Side-chain choices in a minibinder for a DUF5655 protein

The target, a DUF5655 domain-containing protein from the Terrabacteria group: MTWTCPHCARRFGRRNQSHECAPALTVEEYFSTGPAFERPIFEVVREHLESLGPVVVEPVQVGVFFKRSRMFAELRPRTRWVVLSFVVPGVVSSDRVTRRMAVSSNRTYHLTRLRSPSDVDEEVRSWLTEAYLSSPV

The starting minibinder, 66 residues long: DFDFNEDFGDDEDEDYRGVKVTPKILKKLKALVKKYPAGKELAKYFLKQRRVDSETIDELYDMFLQ

Backbone model:
């Protein structure tokens, strides 16, 4: 199930979900600020996700959320890299994963660092694909 | 759970788009963890990294819905 707020157009998995009711930024508004290296990394991630099917892209003050009905991945810039977060069933054991934190008994929130567009390689793309395909519609 | 007086400055300089954590946000995060205890580690991560704002809390609620 998915719900789109009629006032702000943000999407949630729960009808009438309580939220801070304000529109997401446009991509152009979001990238009018922030570190210059952020946008090329975002574009490669977005292009991969959009190649898989419909995806909601919600830039906000702190970063960019990627959603089907719910967020399954996000990008947040640090001063020297972009942190990619993604949610998949089970646990990814790669050394590139810097943190693993439970969301539920069978879903785990993972972090990895992306320093350039080339870091969005076949391995990272496979994680994004699994996060997308396993996320509720 | 959360110690309101805990030092949150360990990664502050590295977060390019970070936000100040307010008492309102702390209250919302505590309520979230009470409702979804399995998400406690993730909630602590966002708090310690100064990356929790209202939009992030909205997404955490949505993510924990199962």

The site lies largely on the target's strands and loops, where hydrophobic residues such as V60, F65 and M101 sit among basic ones such as R10, K67, R76 and R78. The binder meets it mainly through helices 3 and 4, the loop between them, and an earlier loop carrying Y16 and R17. All structures and effects on binding here are computed, not measured. Each mutant is made from and compared with the working design, the best so far.

1. E41A shortens a binder glutamate in helix 3 that rests against target M101. The prediction is that the binder may well hold the target just as before. Alanine still reaches M101, so the carboxylate seems to add little here. The mutation is not kept.

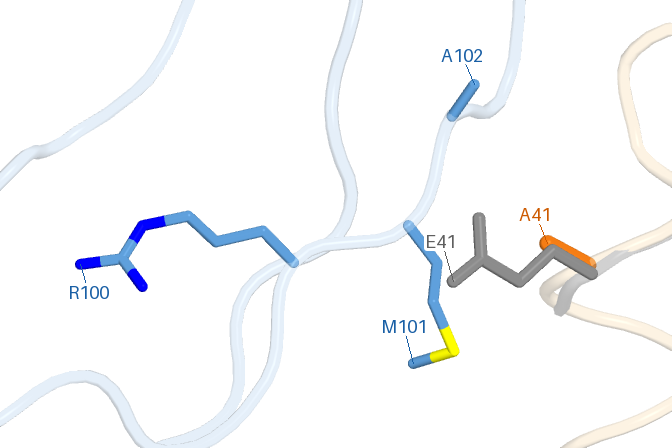
E41A beside target R100, M101 and A102, with the old side chain gray, the new one orange and target residues blue. Throughout, dashed lines are the polar contacts of just the one model drawn; a bond that most other predictions lack is treated as absent in the text.

2. D15A/Y36Q/Y45H alters two loop residues and helix 3. Binder D15 grazes target P77 and R78, Y36 hydrogen-bonds to target R14, and Y45 lies against target R99, M101 and L111. The computed binding outcome is a loss. No reliable bound arrangement emerges. Losing the tyrosine contacts is a plausible cause, but the mutations cannot be judged separately, and all are dropped.

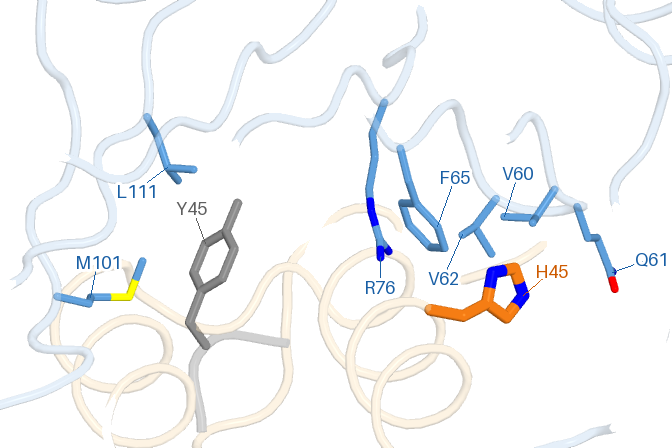
Y45H, overlaid on the earlier design's pose, with target residues including R76, M101 and L111.

3. E55S replaces a helix 4 glutamate lying against target V60 and F65. The predicted call is enhanced binding. Serine keeps both contacts, while binder Y45 gains a hydrogen bond to target R78 and binder M63 reaches target M71. Burying charge is costly, so this hydrophobic patch probably prefers a neutral neighbor. This mutant becomes the working design.

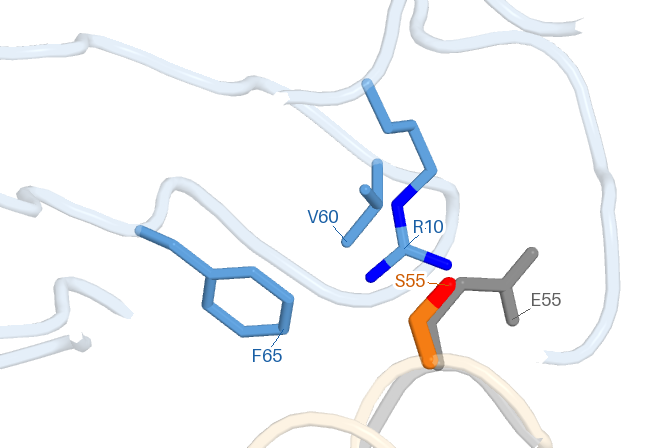
E55S with target R10, V60 and F65.

4. R17L replaces a loop arginine that hydrogen-bonds to target Y30 and T33, forms a salt bridge with E38, and leans on Y30, V62 and P77. The mutant is modelled as a compromised binder. Leucine retains only the P77 contact, and neighboring binder Y16 loses its hold on that proline. The lost polar network apparently goes uncompensated, and R17 stays.

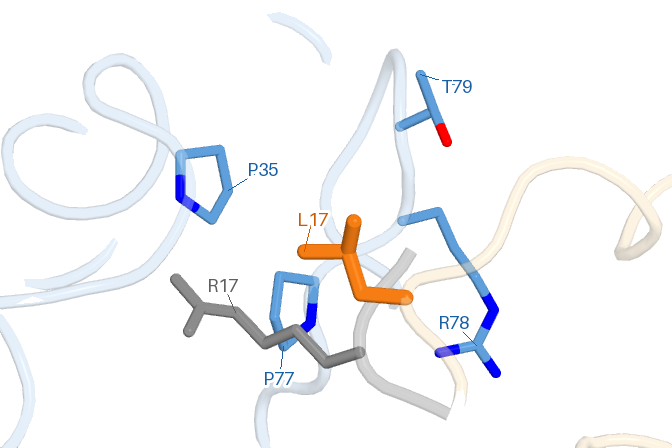
R17L near target P35, P77, R78 and T79, with the old binder overlaid on the new pose.

5. D13L/F46Q/D62N changes three binder regions. Loop residue D13 hydrogen-bonds to target R78, T79 and R80 and touches W81. F46 in helix 3 sits against target R76 and Y109, and D62 in helix 4 meets target R70. For predicted binding, the result is a large loss. The binder cannot be placed with confidence, perhaps because polar and aromatic contacts go together. No single mutation can be blamed, and none is kept.

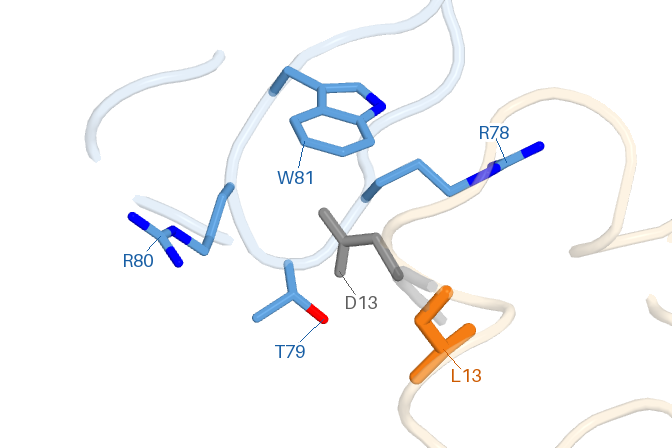
D13L with target R78, T79, R80 and W81.

6. S55V puts a branched, nonpolar residue at the helix 4 position facing target V60 and F65. The binder is expected to bind about as avidly as before. Valine keeps those contacts and also touches target R10, suggesting that either small, uncharged residue serves. Serine stays.

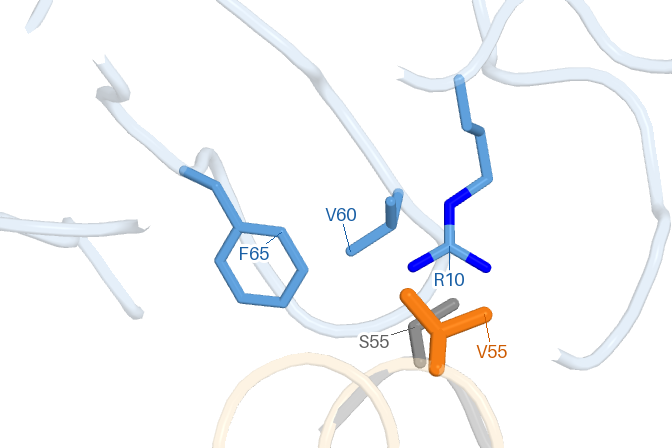
S55V with target R10, V60 and F65.

7. F8D/R17D/S55Y changes binder F8 in helix 1, which brushes target R99; R17, with its network around target Y30, T33 and E38; and S55, beside target V60 and F65. Against the working design, the predicted outcome is a wash. Neither aspartate makes a lasting contact, but Y55 lies against target R10, V60 and F65 and hydrogen-bonds to the backbone of A22 and P23. These additions may offset losing the arginine, though the combination cannot establish that. The set is not carried forward.

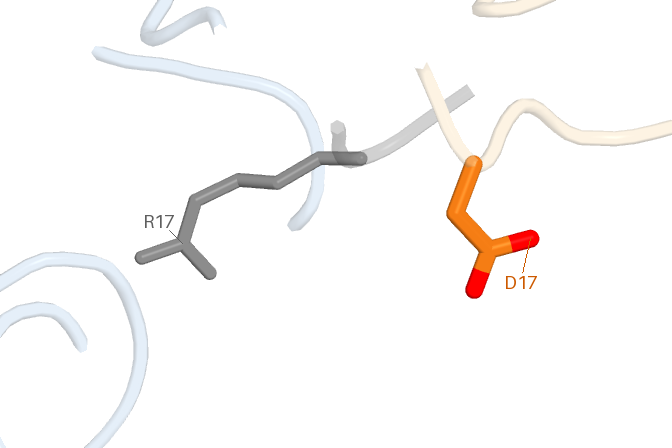
R17D, with the old binder overlaid on the new pose and no target residue near enough to draw.

8. E59D shortens a helix 4 glutamate that forms salt bridges with target R10 and K67 and lies along F65, K67 and M71. The prediction is reduced binding. Aspartate keeps the salt bridges and the F65 contact but loses the packing against K67 and M71. Reach therefore seems to matter as well as charge, and E59 stays.

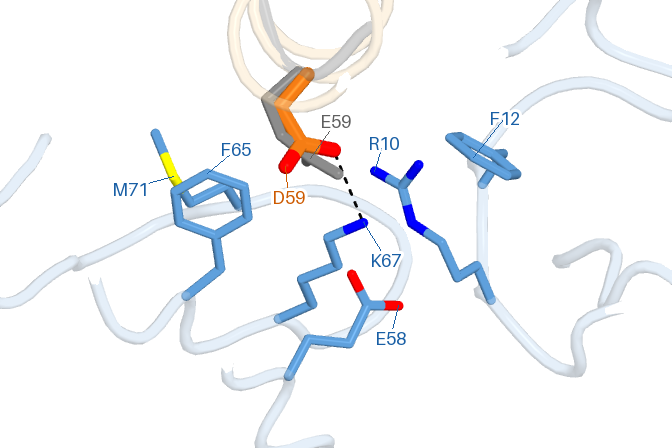
E59D among target R10, F12, E58, F65, K67 and M71.

9. R51S acts on the loop between helices 3 and 4. The arginine touches target R76 and hydrogen-bonds to it through the backbone, with its charge near R76 and R78. The mutant is modelled as an improved binder. Serine keeps the backbone bond, and binder D15 gains a salt bridge with target R78. Relief of charge repulsion is the likely reason, and R51S joins the working design.

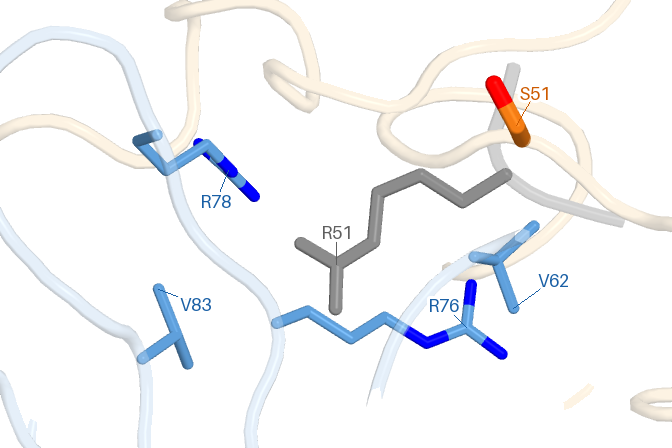
R51S with target V62, R76, R78 and V83.

10. R50L replaces the adjacent loop arginine, which has no persistent contact with the target. The computed result for binding is a large loss relative to the working design. No dependable complex is predicted, and direct contacts do not explain why. An effect on the binder's own loop shape is possible. R50 stays.

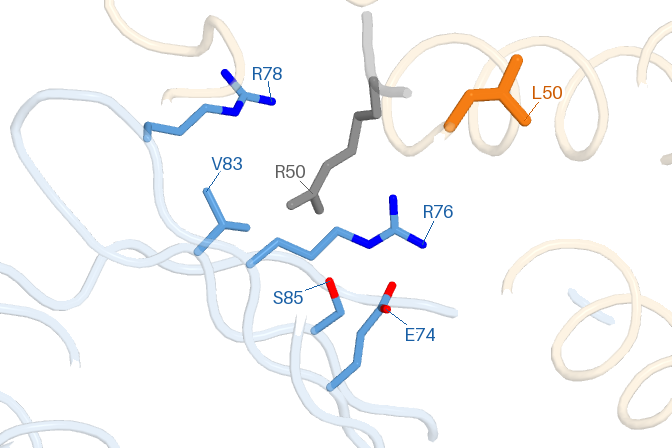
R50L, overlaid on the earlier design's pose, with target E74, R76, R78, V83 and S85.

11. K28R exchanges basic residues in helix 2, where the lysine currently makes no stable target contact. By prediction, the binder may well bind just as before. Arginine likewise finds no regular partner, which fits the outcome, although binder E41 gains a salt bridge with target R99. The working design is unchanged.

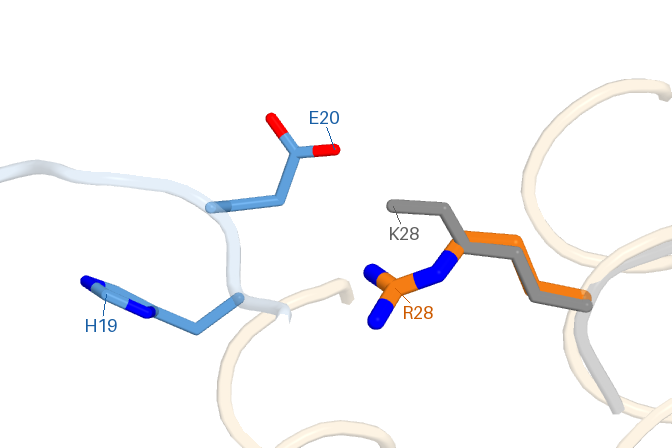
K28R near target H19 and E20.

12. T56V swaps a hydroxyl for a methyl group in helix 4, where threonine hydrogen-bonds to target R76. The predicted binding outcome is a loss. Valine only skims target V62, F65 and R76. Because the two side chains are similar in size, the missing hydrogen bond is the likely cause. T56 is retained.

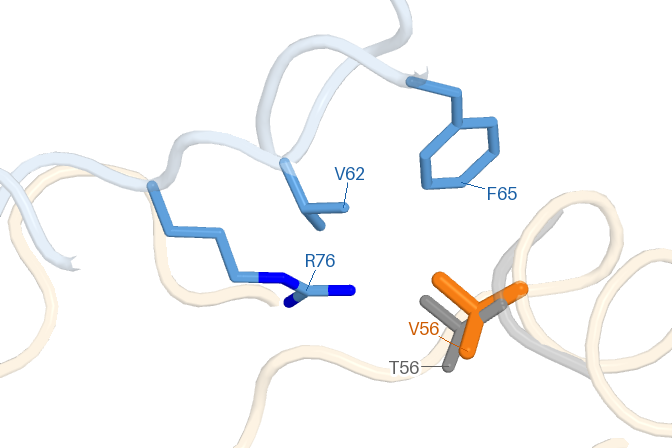
T56V with target V62, F65 and R76.

13. D15S/K28R/L65A changes binder D15, now salt-bridged from its loop to target R76 and R78; K28, still without a firm partner; and L65 in helix 4, which rests on target R14. The predicted call is enhanced binding. The new residues touch only lightly: S15 at target P77 and R78, R28 at target E20, and A65 at target R70. Binder D13 and E14 gain hydrogen bonds to the target backbone around T79, so the loop may sit better. K28R alone changes little, but no one mutation can be credited. All three are carried forward.

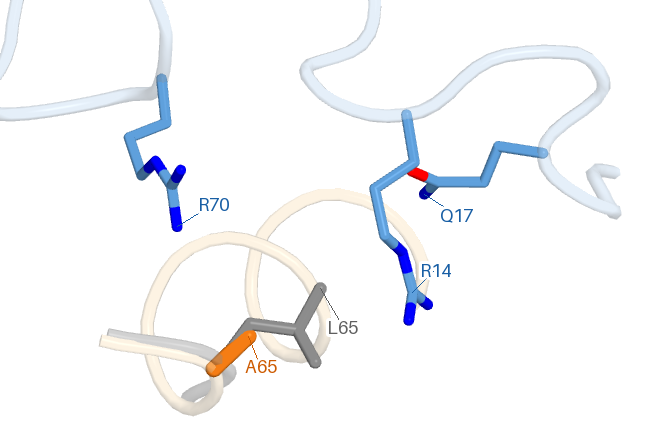
L65A with target R14, Q17 and R70.

14. S51E puts an acid at the loop position whose backbone hydrogen-bonds to target R76. The mutant behaves in the prediction as an improved binder. Glutamate keeps that bond, lies against R76 and forms a salt bridge with target R78. The progression from arginine through serine to glutamate suggests that complementary charge drives the gain. E51 enters the working design.

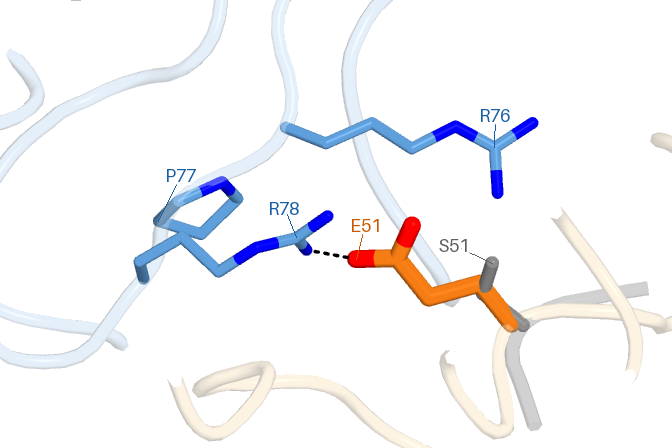
S51E with target R76, P77 and R78.

15. M63W enlarges a helix 4 methionine nestled against target V87, V103 and Y109. The result for modelled binding is a loss. Tryptophan keeps V87 but trades the others for target R70 and R107, while binder D58 and E59 also lose contacts. The rigid ring probably fits less well than flexible methionine, which stays.

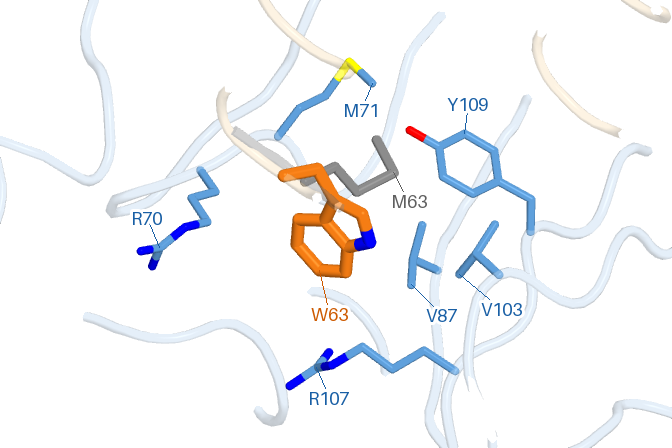
M63W among target R70, M71, V87, V103, R107 and Y109.

16. E14T changes a loop residue that shares a backbone-to-backbone hydrogen bond with target T79. The binder is expected to bind much as before. Threonine makes the same bond, which probably explains why the side chain matters little. The mutation is not kept.

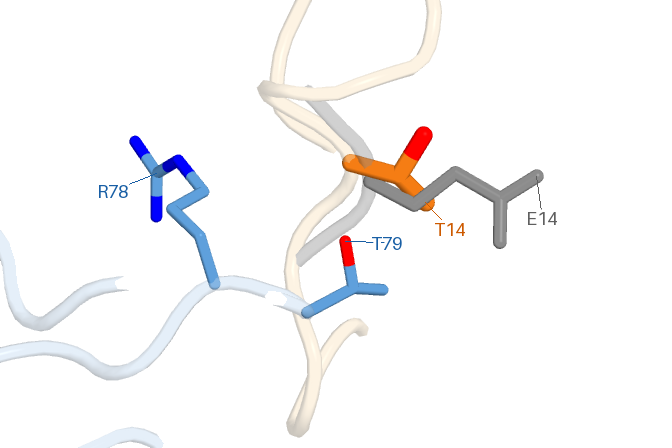
E14T with target R78 and T79.

The best design carries D15S/K28R/R51E/E55S/L65A and is predicted to bind far better than the start: DFDFNEDFGDDEDESYRGVKVTPKILKRLKALVKKYPAGKELAKYFLKQREVDSSTIDELYDMFAQ

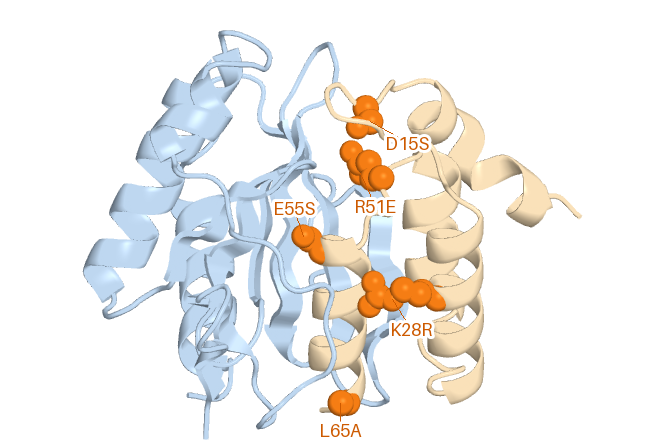
The final complex, with the target pale blue, the binder pale orange and side chains that differ from the start as orange spheres.

The predictions favor a binder that meets this target's basic residues with well-placed acids and hydrogen-bonding groups: glutamate at 51 for target R78, glutamate at 59 for target R10 and K67, and threonine at 56 for target R76. On the hydrophobic patches they favor an uncharged residue such as serine or valine at binder position 55, and methionine at 63. Binder Y16 and R17 anchor the early loop, while Y45 and F46 supply aromatic packing, although the latter two are changed only alongside other mutations.

The predictions argue against positive charge at binder position 51, glutamate at 55, a shorter acid at 59, loss of the hydroxyl at 56, tryptophan at 63, and removing R17 without compensation. They also favor keeping binder R50 over leucine, a reminder that a residue with no lasting target contact is not always free to change.